Engineer: The target is a YbjN domain-containing protein from Chloroflexota, possibly just one domain of it: MSELFDTLKSFFFNDEWFYIEVDDRPLLRLNHWGENGRFSCQAEINENQKIFYFYSYFPVNVPPEKRSQIAELITRINYGMRVGNFELDYEDGEVRFKTSIDVENVDLSQALVSNHVYANVWTMDRYLSALFAVIYGNISPQEAADQIEE

The starting binder is a nanobody, numbered sequentially along its chain: QVQLQESGGGLVQAGGSLRLSCAASEHISDVILEGWFRQAPGKEREFVAAILGTNDITYYADSVKGRFTISRDNAKRTQYLQMSSLKPEDTAVYYCAALALLDSIDEPGGPDYWGQGTQVTVSS

Backbone model:
Amino acid sequence: MSELFDTLKSFFFNDEWFYIEVDDRPLLRLNHWGENGRFSCQAEINENQKIFYFYSYFPVNVPPEKRSQIAELITRINYGMRVGNFELDYEDGEVRFKTSIDVENVDLSQALVSNHVYANVWTMDRYLSALFAVIYGNISPQEAADQIEE
Amino acid sequence: QVQLQESGGGLVQAGGSLRLSCAASEHISDVILEGWFRQAPGKEREFVAAILGTNDITYYADSVKGRFTISRDNAKRTQYLQMSSLKPEDTAVYYCAALALLDSIDEPGGPDYWGQGTQVTVSS
């Protein structure tokens, strides 16, 4: 694995995250315990393009009948995002928050990793309640988005 | 391996009440969500109620709001669904479920643990 991947592992070890390496891939699986909920994460290096990706996964797949409403919700909240975006897989209802950074010809510092990781997990944690409210609470996407902006 | 077991189902007249219980065979760490789903014959399984593991916020399907209450007793490793003002449309097999945070990245698919189901039949 590359120096980029070693830097990633060093950050999570030093920051006291429990992680599991995925065999023969520059990919870590992690968990995050936020104030509003708990969810799984992935940290990955694309070695060819020199890109660091971090993903937080919403813990429940969106049922088919709610996917258009979740698509509207994430469209509304993504518009104002400064770093990262929510993504919905229409095929299986998976929702994730993605942050990425191109580090070609740039050092991937511990601070850059920290900033990306925590911006990601804090955003997923912040919006967990809005996602649950639309899926289970029958709250409109607009109402759910408005409640978080307070 | 954790197993969930429902109890408390049965036959009840419309307007009546039942309390369903869901007992876990052992403690479930890092619970994200616990809940109830139901499936009537010839229909798809539908969401009924959920309670979040972190902050006890509850959610209910519109069809059961005001009539059903989900709760949890962590000391007994049991969650409950109190059903009142039951209607024939509530007739279904009721499944309890739990979603827990795991150390591996498993395929998405909903709750990690499911009970075997308990029949609730509401007669008119």
């Amino acid at each position: 694995m590359s120096e980029l991947f070693d830097t990633l592992k060093s950050f999570f070890f030093n920051d006291e995250w429990f992680y599991i390496e995925v065999d023969d891939r520059p990919l870590l699986r992690l968990n995050h315990w936020g104030e509003n909920g708990r969810f799984s994460c992935q940290a990955e290096i694309n070695e060819n393009q020199k890109i660091f990706y971090f993903y937080s996964y919403f813990p429940v797949n969106v049922p088919p009948e709610k996917r258009s409403q979740i698509a509207e919700l994430i469209t509304r909240i993504n518009y104002g995002m400064r770093v990262g975006n929510f993504e919905l897989d229409y095929e299986d209802g998976e929702v994730r928050f993605k942050t990425s950074i191109d580090v070609e010809n740039v050092d991937l510092s511990q601070a850059l990793v920290s900033n990306h990781v925590y911006a990601n997990v804090w955003t997923m944690d912040r919006y967990l309640s809005a996602l649950f409210a639309v899926i289970y609470g029958n709250i409109s996407p607009q109402e759910a988005a408005d409640q978080i902006e307070e | 391996q954790v197993q969930l077991q429902e109890s408390g189902g049965g036959l009840v007249q419309a307007g009546g009440s039942l309390r369903l219980s869901c007992a876990a065979s052992e403690h479930i760490s890092d619970v994200i969500l616990e809940g109830w789903f139901r499936q009537a014959p010839g229909k798809e399984r539908e969401f009924v109620a959920a309670i979040l593991g972190t902050n006890d916020i509850t959610y209910y399907a519109d069809s059961v709001k005001g009539r059903f209450t989900i709760s949890r007793d962590n000391a007994k490793r049991t969650q409950y669904l109190q059903m009142s003002s039951l209607k024939p449309e509530d007739t279904a097999v009721y499944y309890c479920a739990a979603l827990a945070l795991l150390d591996s990245i498993d395929e998405p698919g909903g709750p990690d643990y499911w009970g075997q189901g308990t029949q609730v039949t509401v007669s008119s």

What does the site look like?

Analyst: The target offers a helical patch around Phe132 and Tyr136, strands bearing Arg29, Trp33 and Arg38, and loops carrying Asn36 and Pro59. All structures and effects here are computed, not measured, with each effect resting on how a model rates the interface.

Engineer: What does Asp103Tyr do in the binder's CDR3?

Analyst: The aspartate only grazes target Ile20. The swap is predicted to leave the complex about as stable as before. Tyrosine reaches target Phe18, Asn31 and Trp33, and binder Ile105 gains a backbone hydrogen bond to target Arg29, but these additions bring no clear benefit. The start remains the best design so far.

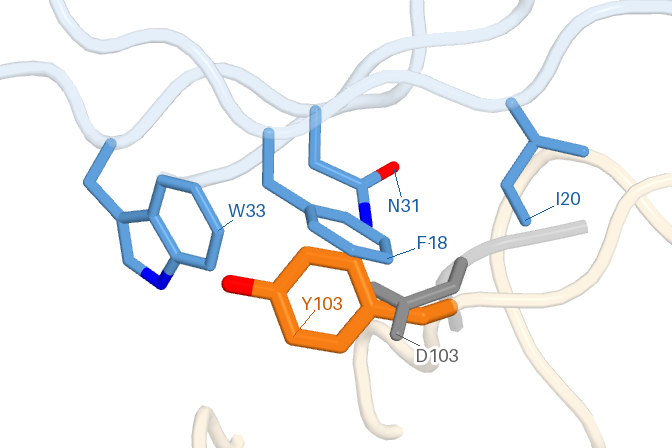
Asp103Tyr near target Phe18, Ile20, Asn31 and Trp33, with the old side chain gray, the new one orange and target residues blue. The close-ups each come from a single predicted structure, whose polar contacts are dashed; only those that persist from model to model count as bonds in the text.

Engineer: What about Thr54Val in CDR2, with Leu101Val and Ser104Ala in CDR3?

Analyst: Thr54 rests against target Asn36, and Ser104 has no lasting contact. Leu101 nestles among target Asn31, Trp33, Arg38, Phe39 and Ser40. This mutant is predicted to destabilize the complex, and the model cannot place it reliably. Valine may be too short to fill the leucine's niche, though no single swap can be blamed.

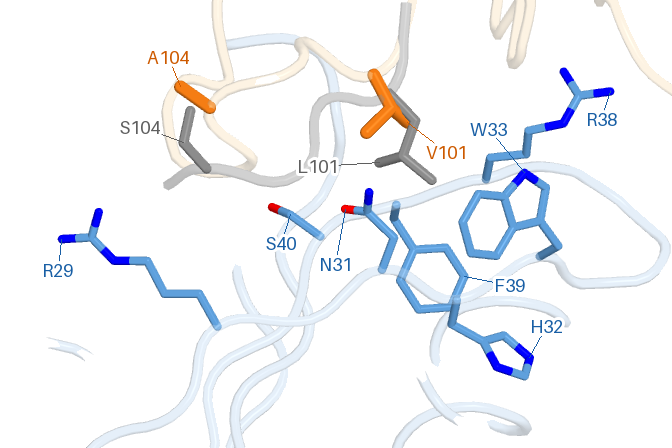
Leu101Val and Ser104Ala, with target Arg29, Asn31, Trp33, Arg38, Phe39 and Ser40.

Engineer: And Asn55Asp in CDR2?

Analyst: The asparagine just brushes target Asn36. Swapping it is predicted to destabilize the complex, and the binding arrangement becomes uncertain. A negative charge may be unwelcome here, but so light a contact explains little.

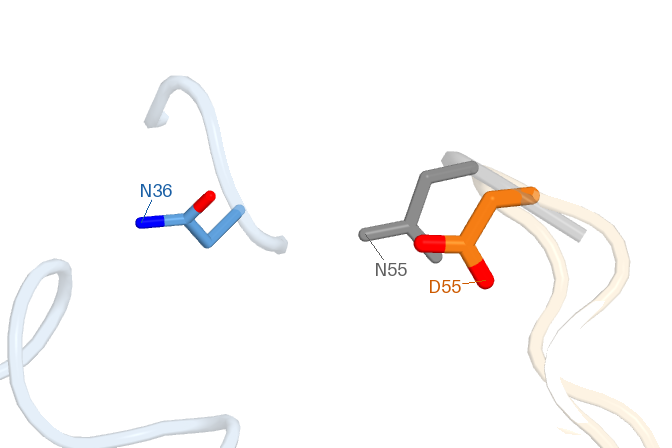
Asn55Asp beside target Asn36.

Engineer: How does Asp103Glu fare?

Analyst: This again replaces the aspartate that skims target Ile20, and predicted stability hardly moves. Glutamate finds no consistent partner, and binder Leu33 loses contact with target Tyr136. With both tyrosine and glutamate tolerated, position 103 seems to contribute little.

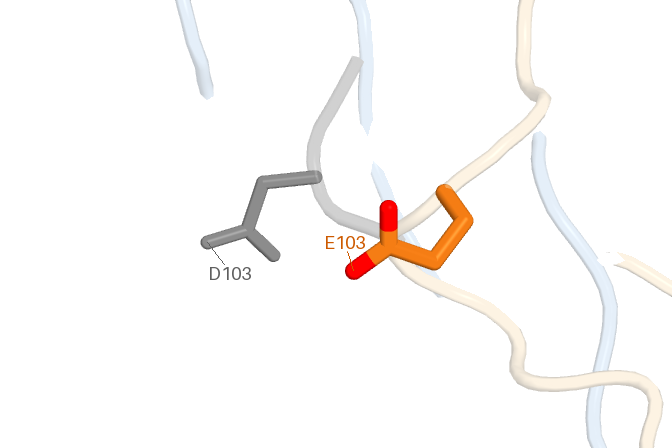
Asp103Glu, with the old binder overlaid on the new pose and no target residue near enough to draw.

Engineer: What happens with Pro108Val in CDR3?

Analyst: The proline makes marginal contact with target Glu94. The mutant is predicted neither to stabilize nor to destabilize the complex. Valine has no regular contact, and the loop apparently manages without proline's rigidity.

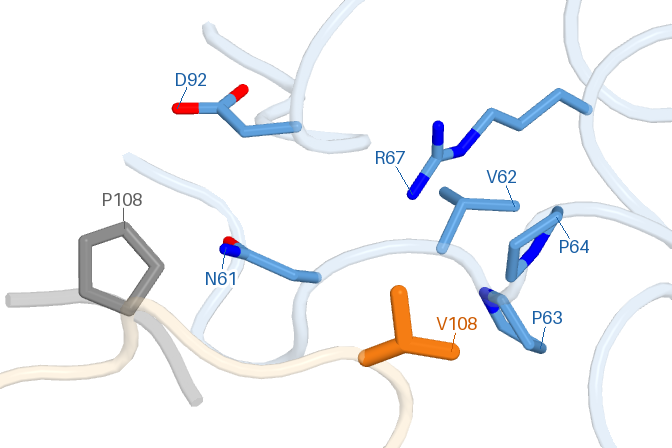
Pro108Val near target Asn61, Val62, Pro63 and Pro64, with the old binder overlaid on the new pose.

Engineer: And Tyr59Thr in CDR2?

Analyst: The binder's tyrosine lies across target Phe132, Ala133, Tyr136 and Gly137. Threonine is predicted to destabilize the complex severely, and no trustworthy pose emerges. Small alanine and glycine leave room for a ring beside the helix's own aromatics, and a short, branched side chain probably cannot cover that surface.

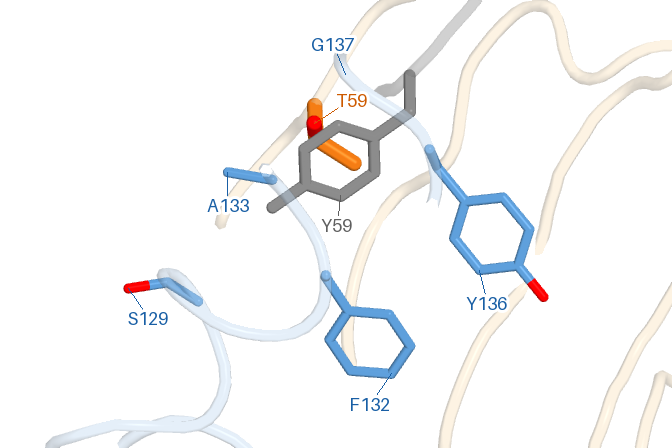
Tyr59Thr against target Ser129, Phe132, Ala133, Tyr136 and Gly137.

Engineer: What does Leu99Lys do in CDR3?

Analyst: The leucine leans on target Pro59. This swap is predicted to stabilize the complex, so the mutant becomes the best design so far. Lysine touches the same proline. Its hydrocarbon stem may preserve the packing while its charged tip stays in water, but the contacts don't explain the gain.

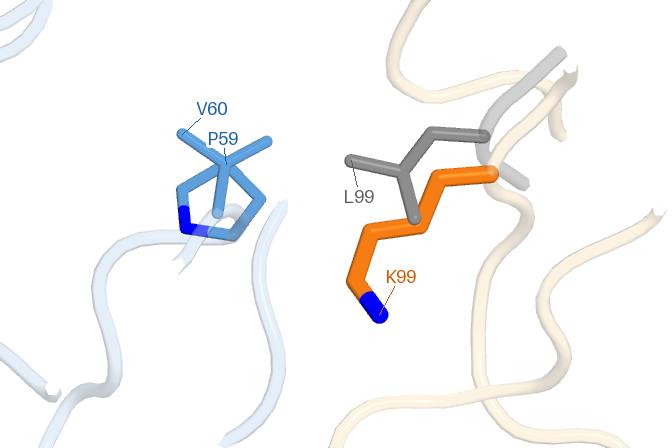
Leu99Lys beside target Pro59 and Val60.

Engineer: With Lys99 carried forward, what about Ile105Glu in CDR3?

Analyst: The isoleucine sits against target Ile20, and its backbone hydrogen-bonds to target Arg29. The prediction is that glutamate destabilizes the complex. It holds no persistent contact, although binder Pro108 gains a backbone hydrogen bond with target Asn61. Losing the grip at position 105 may be the cost in this design, so isoleucine stays.

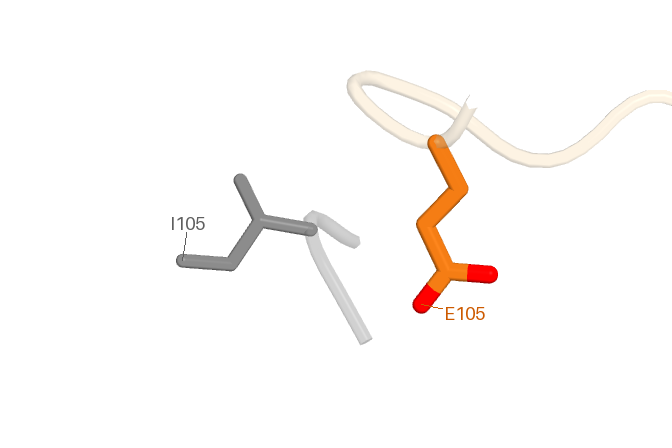
Ile105Glu, with the old binder overlaid on the new pose and no target residue within drawing range.

Engineer: Suppose Thr54Lys, Tyr59Asp and the CDR3 swap Gly109Asp come together?

Analyst: Thr54 contacts target Asn36 and Gly37, Tyr59 covers the helical patch, and Gly109 grazes target Ser40. The combination is predicted to destabilize the complex greatly, and the binder adopts another pose. Lys54 touches target Asn36 and makes a backbone hydrogen bond to target Ser129. Asp59 moves to target Asn138 and Ile139, hydrogen-bonding to the former's backbone, while Asp109 has no firm partner. Losing the ring is a likely cause, given Tyr59Thr, but the other swaps may contribute.

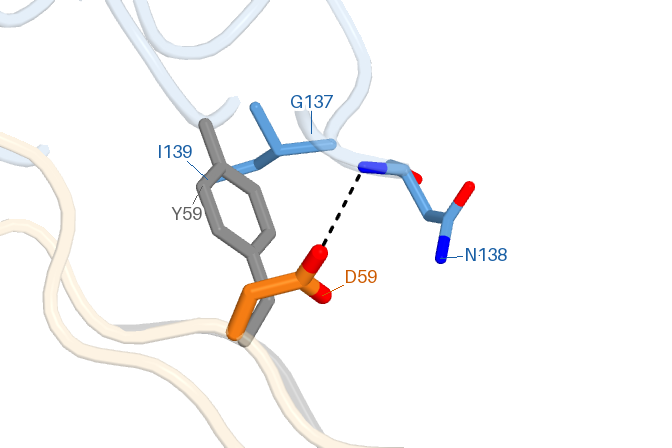
Tyr59Asp near target Gly137, Asn138 and Ile139, with the old binder overlaid on the new pose.

Engineer: What about Val31Leu and Ile32Val in CDR1, with Gly53Tyr in CDR2?

Analyst: Val31 hydrogen-bonds through its backbone to target Arg38, Ile32 meets target Pro59, and Gly53 scarcely reaches Arg38. Together the swaps are predicted to stabilize the complex, and all three join Lys99 in the best design so far. Leu31 and Val32 keep those contacts, and Tyr53 now lies against Arg38, while binder Leu101 loses touch with target Trp33. Aromatic rings pair well with arginine's flat, charged group, which may help, but the credit belongs to the set.

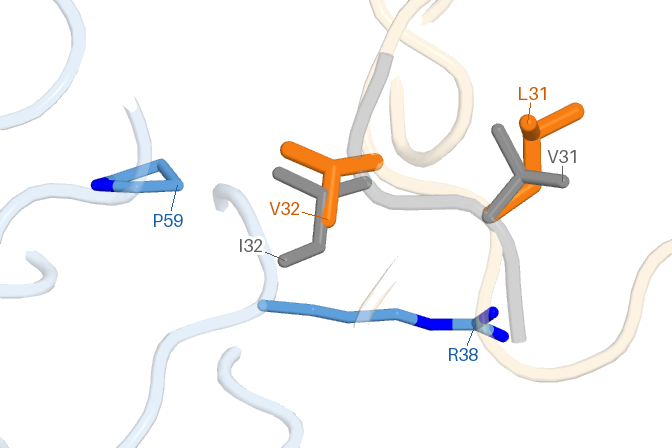
Ile32Val and Val31Leu beside target Arg38 and Pro59.

Engineer: On that design, how do Asp30Asn in CDR1, Ile105Glu and Gly109Tyr fare together?

Analyst: Asp30 touches and hydrogen-bonds to target Trp33. Ile105 still holds target Ile20 and Arg29, and Gly109 shares a backbone hydrogen bond with target Asn61. No appreciable change in stability is predicted. Asn30 keeps its hydrogen bond, and Tyr109 touches and hydrogen-bonds to target Glu94. Glu105 contacts Ile20 but approaches the like charge of target Asp23, and binder Tyr59 loses target Gly137. The effects could cancel or each be small, and none of these swaps is kept.

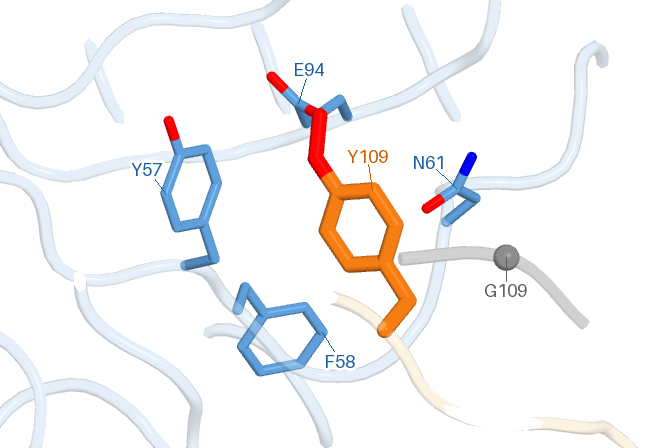
Gly109Tyr with target Tyr57, Phe58, Asn61 and Glu94.

Engineer: And Gly109Tyr alone?

Analyst: The glycine has that backbone bond to target Asn61. The complex is predicted to be about equally stable with tyrosine. The ring meets target Tyr57 and Glu94, hydrogen-bonding to the latter. Binder Ile105 gains target Val22 and binder Pro108 forms a backbone bond to target Ser40, while binder Asp62 loses packing against target Asn138. This looks like an even trade of contacts.

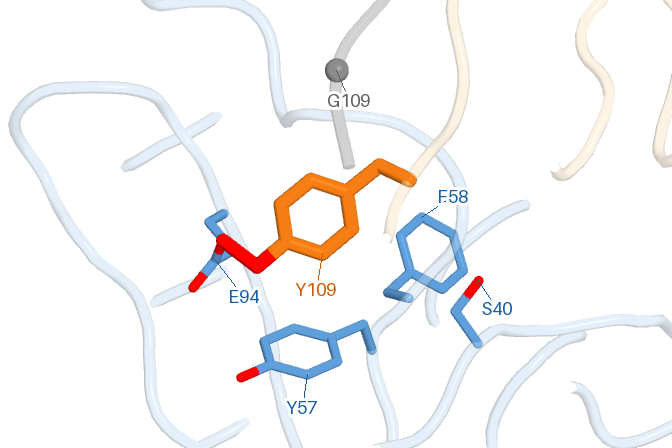
Gly109Tyr among target Ser40, Tyr57, Phe58 and Glu94.

Engineer: What does Ser104His do?

Analyst: In the best design so far, the serine rests on target Arg29. Predicted stability is essentially unchanged. Histidine keeps no dependable contact, which suggests the serine's matters little.

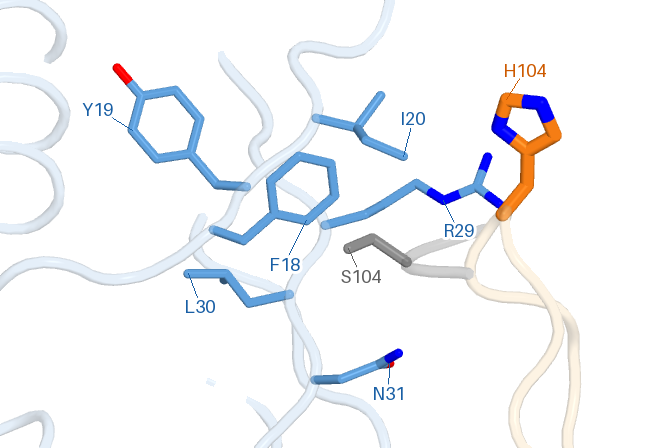
Ser104His near target Phe18, Ile20, Arg29 and Asn31.

Engineer: What about Ile105Glu by itself on this design?

Analyst: It replaces the isoleucine touching target Ile20 and backbone-bonded to target Arg29. Here the swap is predicted to leave stability much the same. Glutamate lies against Arg29, whereas it found no partner in the earlier design. Retaining some contact may be what makes it tolerable, so its effect seems to depend on the surrounding binder.

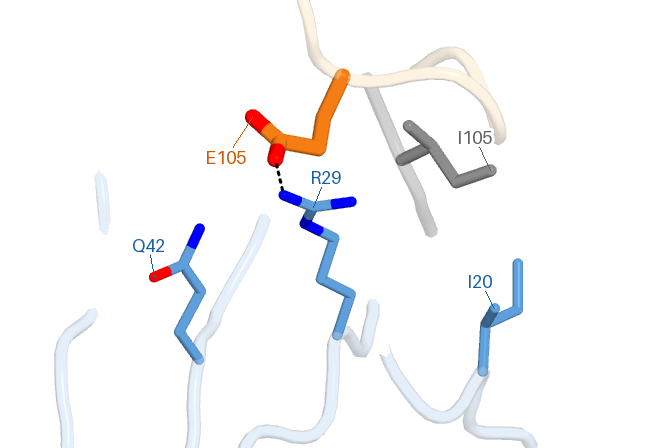
Ile105Glu with target Ile20, Arg29 and Gln42.

Engineer: And Asp30Asn alone?

Analyst: The aspartate sits against target Trp33 and hydrogen-bonds to it. The prediction shows no real shift in stability. Asparagine only skims target Asn31, Trp33 and Arg38, so neither the charge nor that bond appears essential.

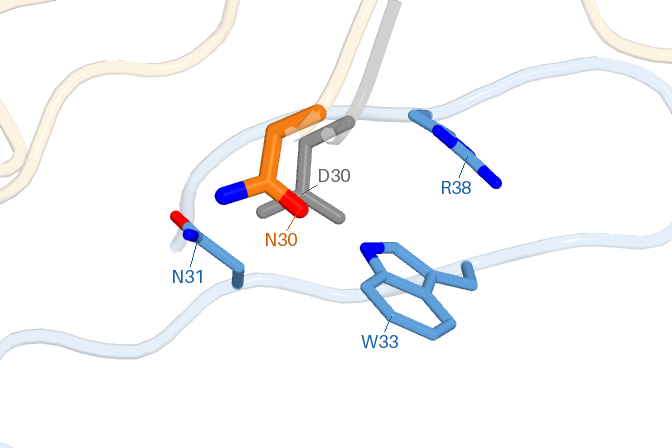
Asp30Asn near target Asn31, Trp33 and Arg38.

Engineer: Which design is best overall?

Analyst: The one with Val31Leu, Ile32Val, Gly53Tyr and Leu99Lys. These are predicted to stabilize the complex greatly relative to the start, although the modelled interface is only moderately certain. Its sequence is: QVQLQESGGGLVQAGGSLRLSCAASEHISDLVLEGWFRQAPGKEREFVAAILYTNDITYYADSVKGRFTISRDNAKRTQYLQMSSLKPEDTAVYYCAAKALLDSIDEPGGPDYWGQGTQVTVSS

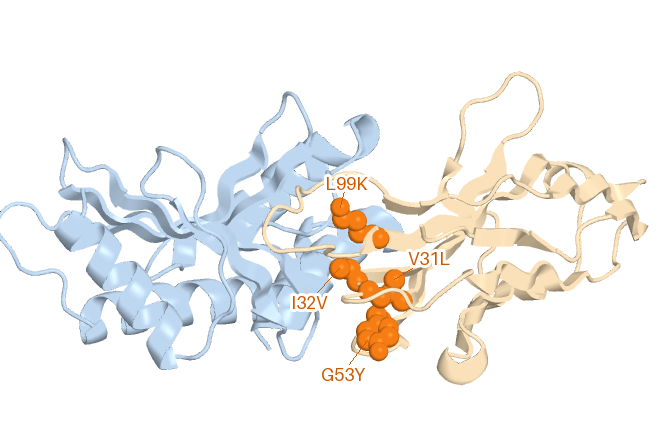
The whole final complex, with the target pale blue, the binder pale orange and side chains that differ from the start as orange spheres.

Engineer: So what does this target want from a binder?

Analyst: The predictions most clearly favor keeping the aromatic ring of binder Tyr59 across the helix at target Phe132 and Tyr136, supported by binder Leu33, Phe47 and Leu52. They favor lysine over leucine at binder position 99, by target Pro59 and Val60. They also favor binder Leu31, Val32 and Tyr53 as a set around target Arg38 and Pro59. Binder Leu101 seems worth keeping as a hydrophobic anchor by target Asn31, Arg38 and Phe39, though it never changes alone.

They disfavor small polar or acidic replacements for binder Tyr59, and aspartate at binder position 55. Isoleucine is safer than glutamate at 105. Binder positions 30, 103, 104 and 108 tolerate the swaps tried, as 109 does tyrosine, but extra contacts there bring no predicted gain.